Edits to a nanobody against the phosphocarrier protein HPr

Target, HPr from Actinomycetes: MFSKTVKVGSSVGLHARPAAKVAQAAADFAEPVTIRSEKGEPVDASSVMMLMTLAAGQGDTLIVESENEAAVRAVSYVLGKDLDI

Starting nanobody (VHH): QVKLQESGGGLVQPGESLTLSCAVSVRGFSLYYFGWYRQAPGKQREMVASIVGTGITYYLDSVKGRFTVSRDNTKNTVKLQMNSLKPEDTAIYYCNAAYAEGPTLWEYWGQGTQVTVSS

Structure prediction before any mutation:
Amino acid sequence: MFSKTVKVGSSVGLHARPAAKVAQAAADFAEPVTIRSEKGEPVDASSVMMLMTLAAGQGDTLIVESENEAAVRAVSYVLGKDLDI
Amino acid sequence: QVKLQESGGGLVQPGESLTLSCAVSVRGFSLYYFGWYRQAPGKQREMVASIVGTGITYYLDSVKGRFTVSRDNTKNTVKLQMNSLKPEDTAIYYCNAAYAEGPTLWEYWGQGTQVTVSS
Repeated sequence: MFSKTVKVGSSVGLHARPAAKVAQAAADFAEPVTIRSEKGEPVDASSVMMLMTLAAGQGDTLIVESENEAAVRAVSYVLGKDLDI
Repeated sequence: QVKLQESGGGLVQPGESLTLSCAVSVRGFSLYYFGWYRQAPGKQREMVASIVGTGITYYLDSVKGRFTVSRDNTKNTVKLQMNSLKPEDTAIYYCNAAYAEGPTLWEYWGQGTQVTVSS
């Protein structure tokens, strides 16, 4: 199990559009990818709806986890970018 | 299928308020995510506020504390209350509806309503 801590890059937060980009990155991998806040329950990173339940704003710390290290890196990269517009 | 009609735009002075409304014609309104975007001349369209089915909201930093997005699942309407308006808020405001299935997002847009803030 690999994990990486990432600060949300999207300037408005993890709303539907940046959540969709994150979910698409997670969906490229066969292994499940989860995302959680530091004290929260993990959500399916390939689900736009579940990602938005995190209610994450810009700069909020999230933890990306998967059995596939490449998936963790790919999803963390996308999550950390400013994907607005 | 999904139709969005904005209303409530107009010309106001700095410091005044406006309420934008979006009438949404869709089956399963409660399943949709809604947002307000704006586009000023020569600029890219930017997200201003968003509200999801559970009531979670997102705001552009420059409008936090001044703007409030809300939804009425009974009347199928989405509203944007805009207080303490500034000249930099001048733009065409668009209602956006989104539906997600797994990683896929489907988006729908209204025609827009003009908001002009001038002294």

The site comprised helical target residues A16, R17, A20, A23, Q24, A27, V48, M49, M52 and T53, together with loop residues 12–15, S46, S47, A55 and A56. In the starting binder, CDR1 lay against the target's two methionines, CDR2 spanned the 12–15 loop and residues 52–55, and CDR3 covered V48 and the helix carrying R17. Numbering is sequential along each chain and follows no antibody scheme. All structures and changes in binding were computed, and none was measured.

Design 1. S50Q replaced a CDR2 serine that only grazed target H15. Introduced into the starting binder, it was a predicted improvement for binding. Q50 formed a hydrogen bond to the backbone of target A16, although binder P103 lost contact with target Q24. The longer amide side chain probably reached a polar partner that serine could not. S50Q was carried forward.

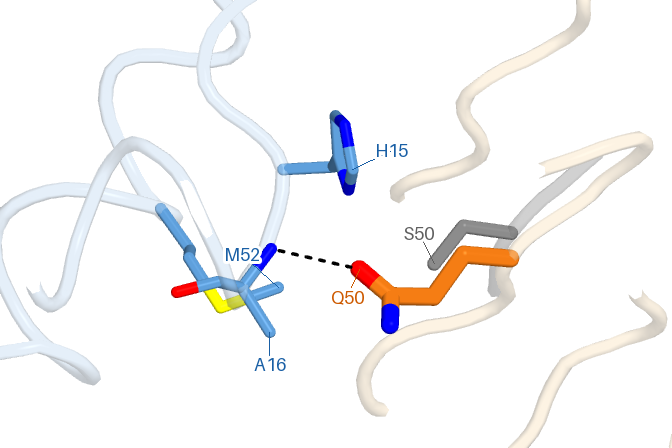
S50Q near target H15, A16 and M52, with the old side chain gray, the new one orange and target residues blue. Throughout, dashed lines are the polar contacts of just the one model drawn; the text counts only contacts that most of the models share.

Design 2. Y58L replaced a CDR2 tyrosine that lay against target G13, L14, H15 and A55 and hydrogen-bonded to the backbone of L14 and M52. In silico, it lowered affinity sharply relative to the best design so far. Leucine kept the contacts with L14, H15 and A55 but lost G13 and the hydrogen bonds. Hydrophobic bulk alone appeared insufficient here.

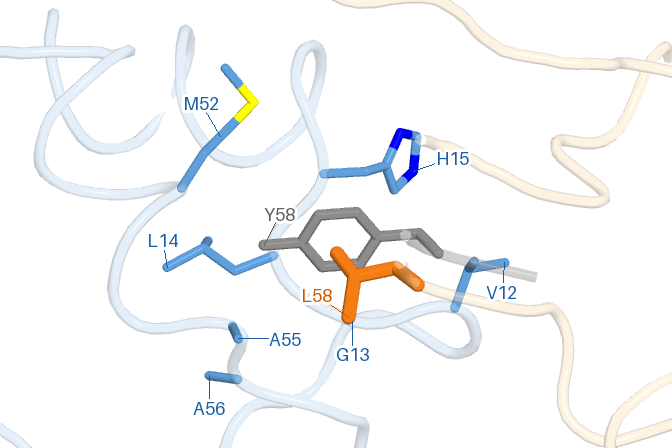
Y58L beside target G13, L14, H15, M52 and A55.

Design 3. P103I changed a CDR3 proline resting on target A23 and A27. With this edit, the modelled complex seemed more loosely bound. Isoleucine retained both contacts and added target Q24 and S46, so the contacts did not explain the decline. Proline may have helped by restraining the loop's backbone.

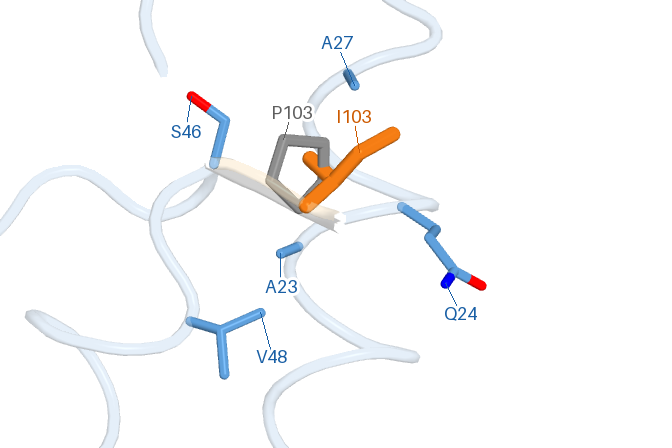
P103I with target A23, Q24, A27 and S46.

Design 4. Y33D replaced the CDR1 tyrosine lying against target M49 and M52. It was a large predicted setback for binding, and the binder could not be placed reliably on the target. A carboxylate is costly to strip of water, and the nonpolar methionines probably offered nothing in return.

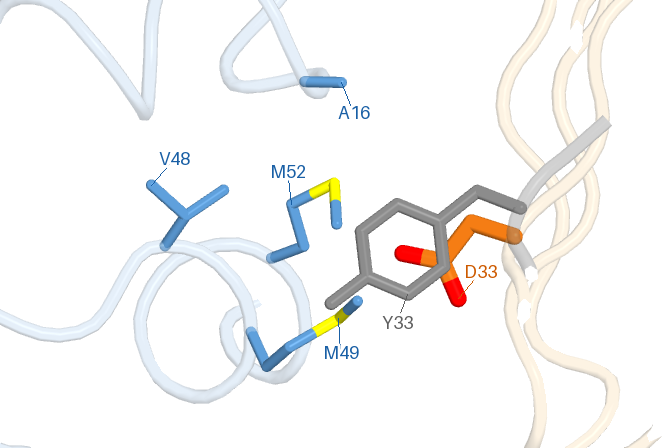
Y33D near target V48, M49 and M52.

Design 5. Q50T+I56S altered the CDR2 glutamine bonded to target A16 and the isoleucine touching target T53 and A55. The pair was expected to lower affinity greatly, and no dependable binding arrangement emerged. Threonine was probably too short to reach A16 and serine too small to replace the isoleucine, but the effects could not be separated.

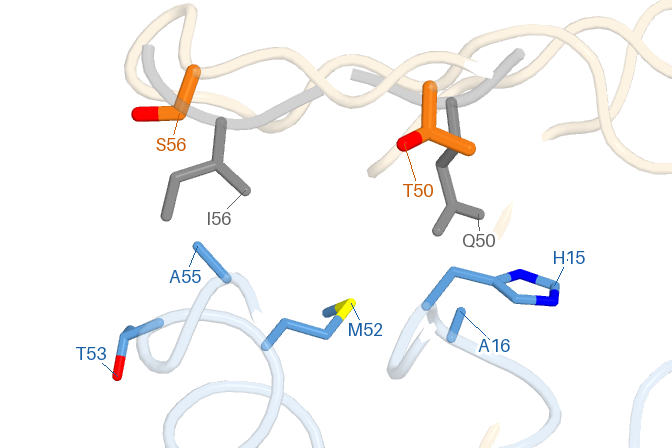
Q50T+I56S with target H15, A16, M52, T53 and A55.

Design 6. I56N changed that isoleucine alone, at its contact with target T53 and A55. The predicted complex seemed less tightly bound. Asparagine only brushed target M52 and A55, and binder Y33 lost contact with target M49. A polar amide apparently fitted this patch less well than a branched hydrocarbon.

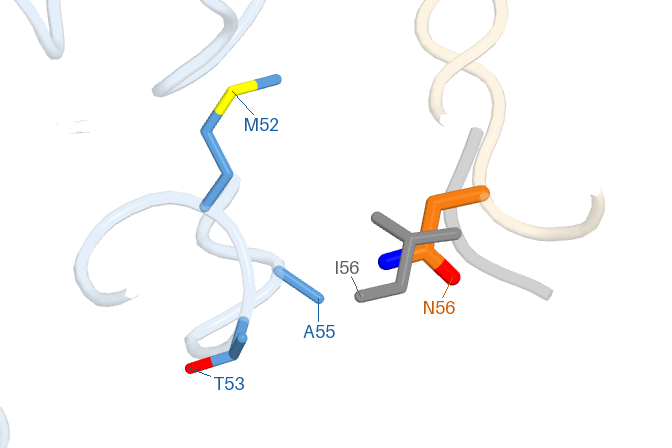
I56N beside target M52, T53 and A55.

Design 7. Y58D put an acid in place of the tyrosine that covered target residues 13–15 and A55. This was a severe setback for predicted binding, leaving the binder's position uncertain. Aspartate lacks the ring's surface and reach, and would normally be unable to donate a hydrogen bond to a backbone carbonyl.

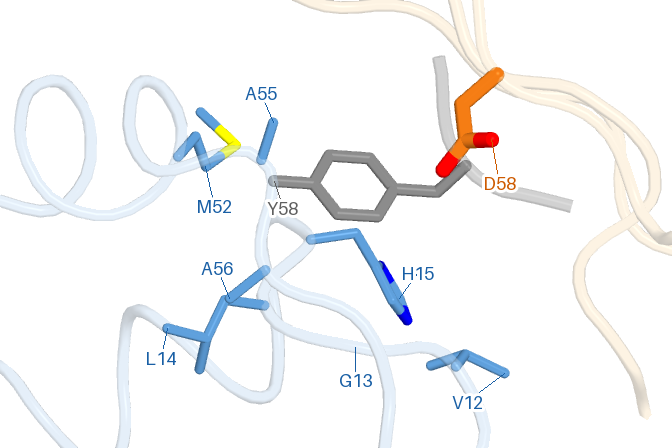
Y58D with target G13, L14, H15 and M52.

Design 8. Y58Q exchanged the same tyrosine, with its bonds to the backbone of target L14 and M52, for a neutral amide. In silico, affinity fell steeply. Glutamine bonded instead to the backbone of target A56, while binder Q50 and L60 gained contacts with target H15 and V12, respectively. These gains apparently could not replace the ring's packing and the original hydrogen bonds.

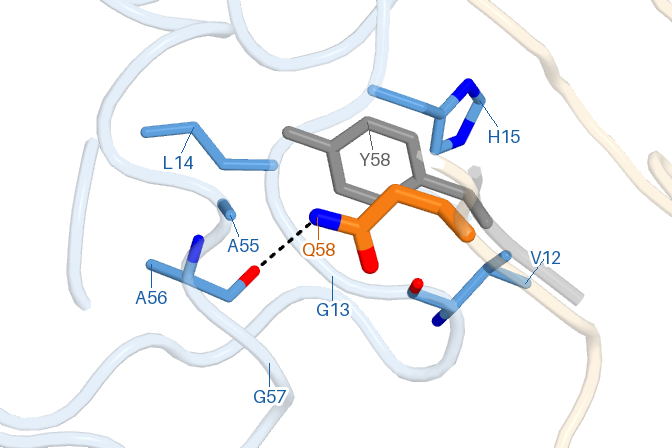
Y58Q with target V12, L14, H15 and A56.

Design 9. A100W+G102A enlarged two CDR3 residues at target V48, which the alanine touched and the glycine engaged through a backbone-to-backbone hydrogen bond. With these edits, the modelled complex seemed far more loosely bound and had no well-defined geometry. Tryptophan may have crowded V48, or alanine may have disfavored a backbone shape open to glycine. Neither edit was tried alone.

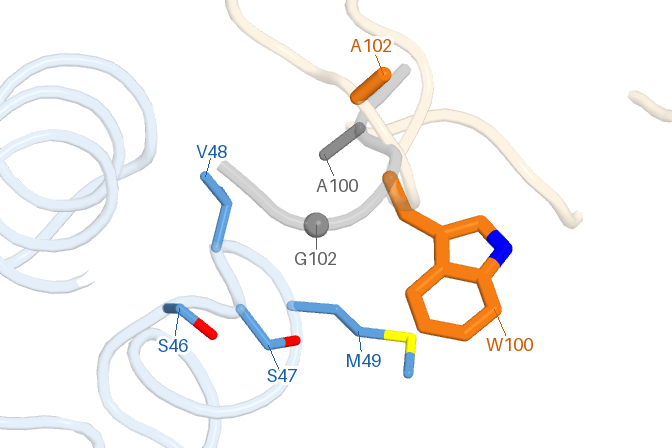
A100W+G102A laid onto the earlier design's pose, near target S46, S47, V48 and M49.

Design 10. Y33K+L105G replaced the CDR1 tyrosine on target M49 and M52 and the CDR3 leucine on target A16, R17 and A20. Together they were a major predicted setback, and no trustworthy complex was obtained. A charge beside the methionines and the loss of a side chain against the helix were both plausible causes.

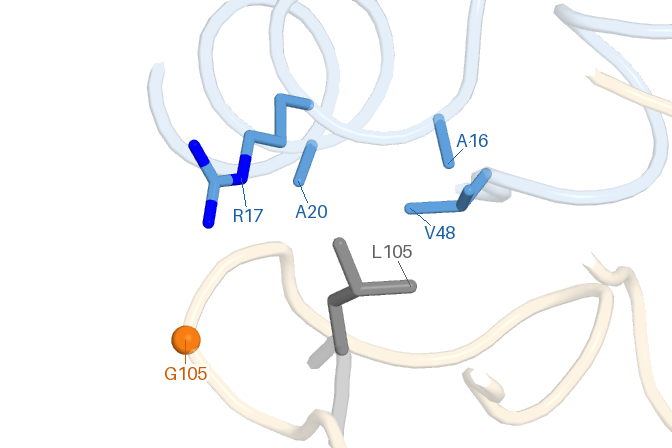
L105G laid onto the earlier design's pose, with target A16, R17 and A20.

Design 11. Y58R substituted a long, basic side chain for the tyrosine against target G13, L14, H15 and A55. Computed affinity dropped markedly, and the binding mode was unresolved. Arginine offers a flat group and hydrogen-bond donors, but its charge and flexibility probably made it a poor mimic of tyrosine.

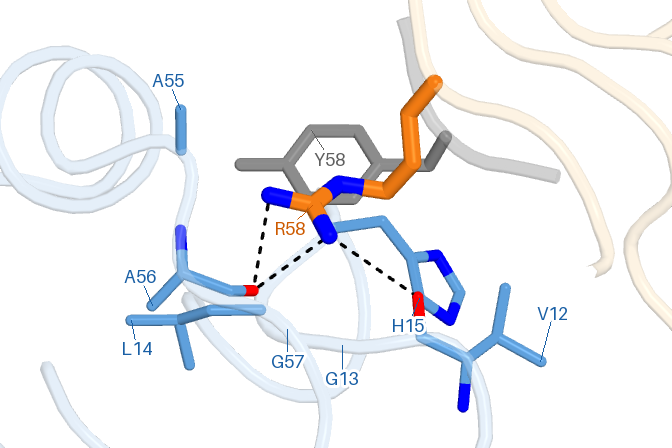
Y58R with target G13, L14, H15 and A55.

Design 12. L105I swapped the leucine on target A16, R17 and A20 for its isomer. The predicted complex seemed about as tightly bound as the best design so far. Isoleucine kept A16 and A20 and exchanged R17 for V48. Elsewhere, binder Y33, A100 and P103 gained target A16, M49 and Q24, respectively, while P103 lost A27 and binder E107 no longer packed against R17. Gains and losses presumably balanced, and leucine was retained.

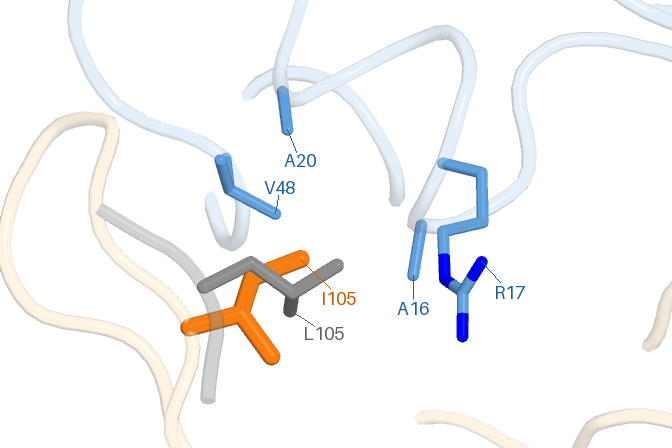
L105I with target A16, R17, A20 and V48.

Design 13. Y58E placed the longer acid where tyrosine had bonded to the backbone of target L14 and M52. It was a large setback for computed binding, with no reliable placement of the binder. Glutamate reaches further than aspartate but probably shared its drawbacks, having a charge to bury and no ring to cover the target loop.

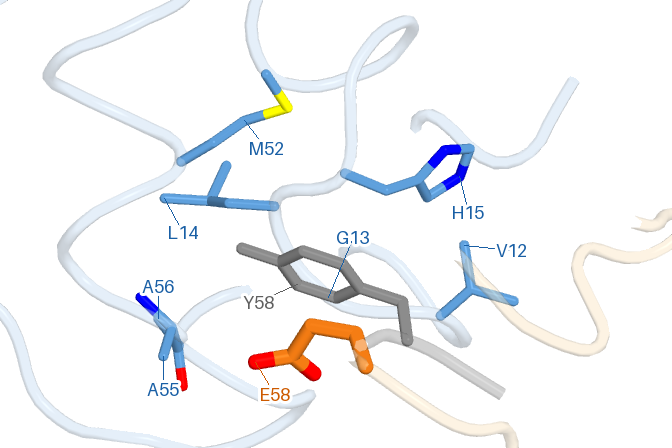
Y58E with target G13, L14, H15 and M52.

Design 14. V52I+T104F changed a CDR2 valine touching target M52 and a CDR3 threonine that had no steady contact with the target. In silico, the pair raised affinity. Binder I52 remained against M52, F104 skimmed target V48, and binder P103 regained contact with target Q24 and hydrogen-bonded to it through its backbone. A snugger fit at the methionine or a slightly reseated CDR3 could have been responsible, but neither edit was isolated. Both were carried forward.

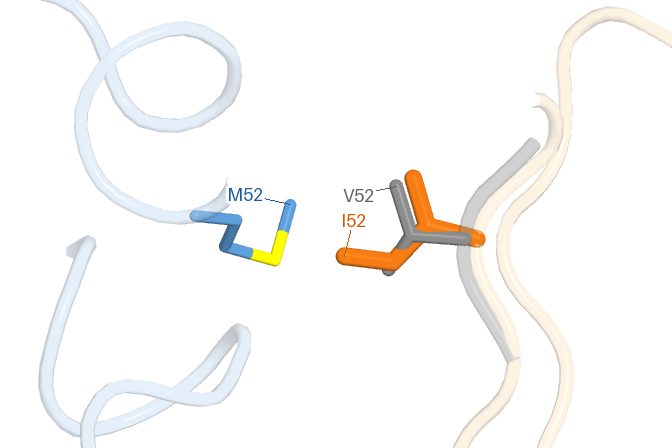
V52I beside target M52.

Design 15. F104Y added a hydroxyl to the ring that skimmed target V48. This was a neutral change for predicted binding. Tyrosine made the same marginal contact, suggesting that the hydroxyl found no useful partner. Phenylalanine was retained.

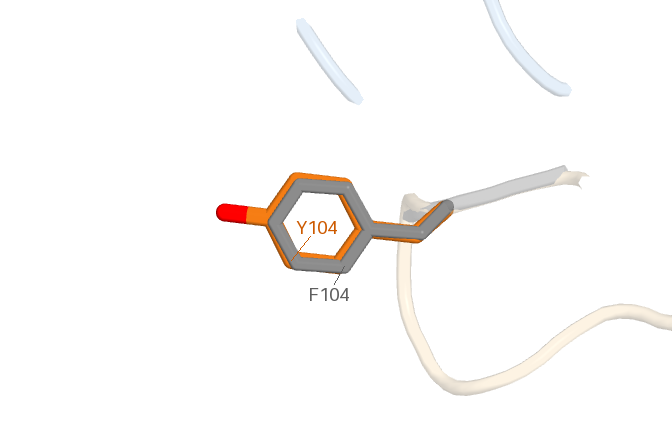
F104Y, with no target residue close enough to be drawn.

Design 16. Y33S shortened the CDR1 tyrosine, which in the best design so far rested only on target M52. With this edit, the modelled complex seemed more tightly bound. Serine touched target M49 and M52 only lightly, so added contact did not account for the gain. A small, uncharged residue may have eased crowding without the penalty suspected for aspartate. Y33S was carried forward.

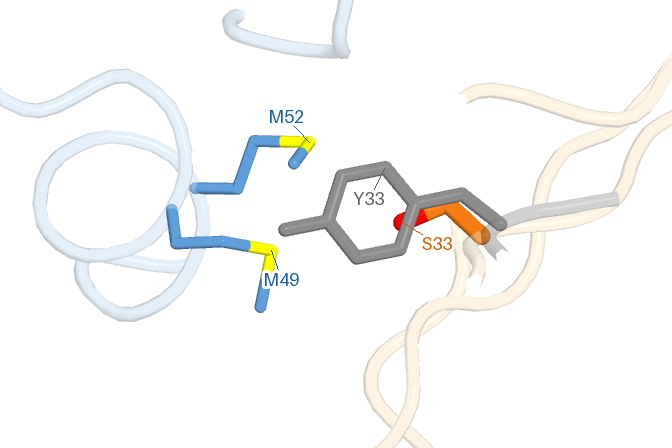
Y33S beside target M49 and M52.

Design 17. S33D+Y59E introduced acids at that serine, in light contact with target M49 and M52, and at a CDR2 tyrosine grazing target V12. The pair was expected to lower affinity. The same faint contacts persisted, which pointed to charge beside nonpolar residues as a likely cause. This agreed with design 4, although the share of each edit was unknown.

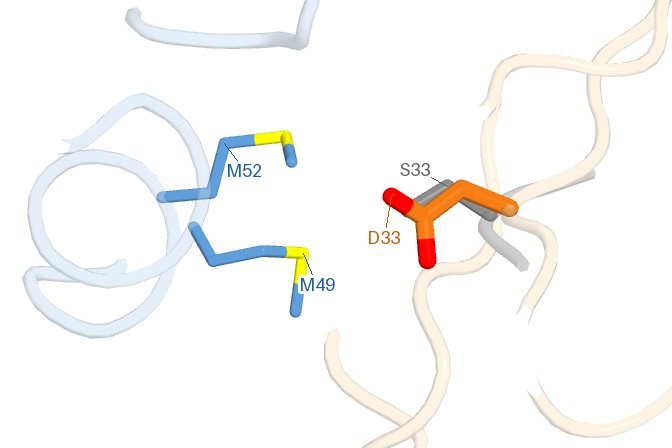
S33D beside target M49 and M52.

Design 16 was the best overall. It carried Y33S+S50Q+V52I+T104F and was predicted to bind far better than the starting nanobody, with a confidently modelled interface.

Final sequence: QVKLQESGGGLVQPGESLTLSCAVSVRGFSLYSFGWYRQAPGKQREMVAQIIGTGITYYLDSVKGRFTVSRDNTKNTVKLQMNSLKPEDTAIYYCNAAYAEGPFLWEYWGQGTQVTVSS

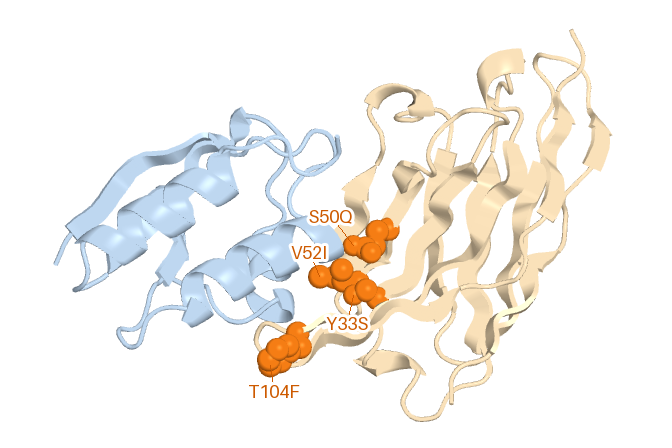
The final complex, with the target pale blue, the binder pale orange and side chains that differ from the start shown as orange spheres.

For this target, the predictions favored tyrosine at binder position 58, where it covered the target's 13–15 loop and bonded to the backbone of L14 and M52. Every replacement tried, whether hydrophobic, polar or charged, was far worse. They also favored glutamine at 50, long enough to reach the backbone of target A16, and a branched hydrophobic residue at 56 against target T53 and A55. Position 33 did best with a small, neutral serine beside the target methionines, in a background containing the jointly introduced I52 and F104.

In CDR3, the predictions favored keeping A100 and G102 at target V48, proline at 103 against target A23, Q24 and A27, and leucine or isoleucine at 105. Position 104 accepted phenylalanine and tyrosine about equally. Binder E107 formed a salt bridge with target R17, flanked by framework Y37 and W109, and framework M47 lay on target V12 and H15, but none of these binder positions was varied. The changes to avoid, on the computed evidence, were loss of Y58 or P103, charge at 33, polar residues at 56, and enlarging 100 and 102 together.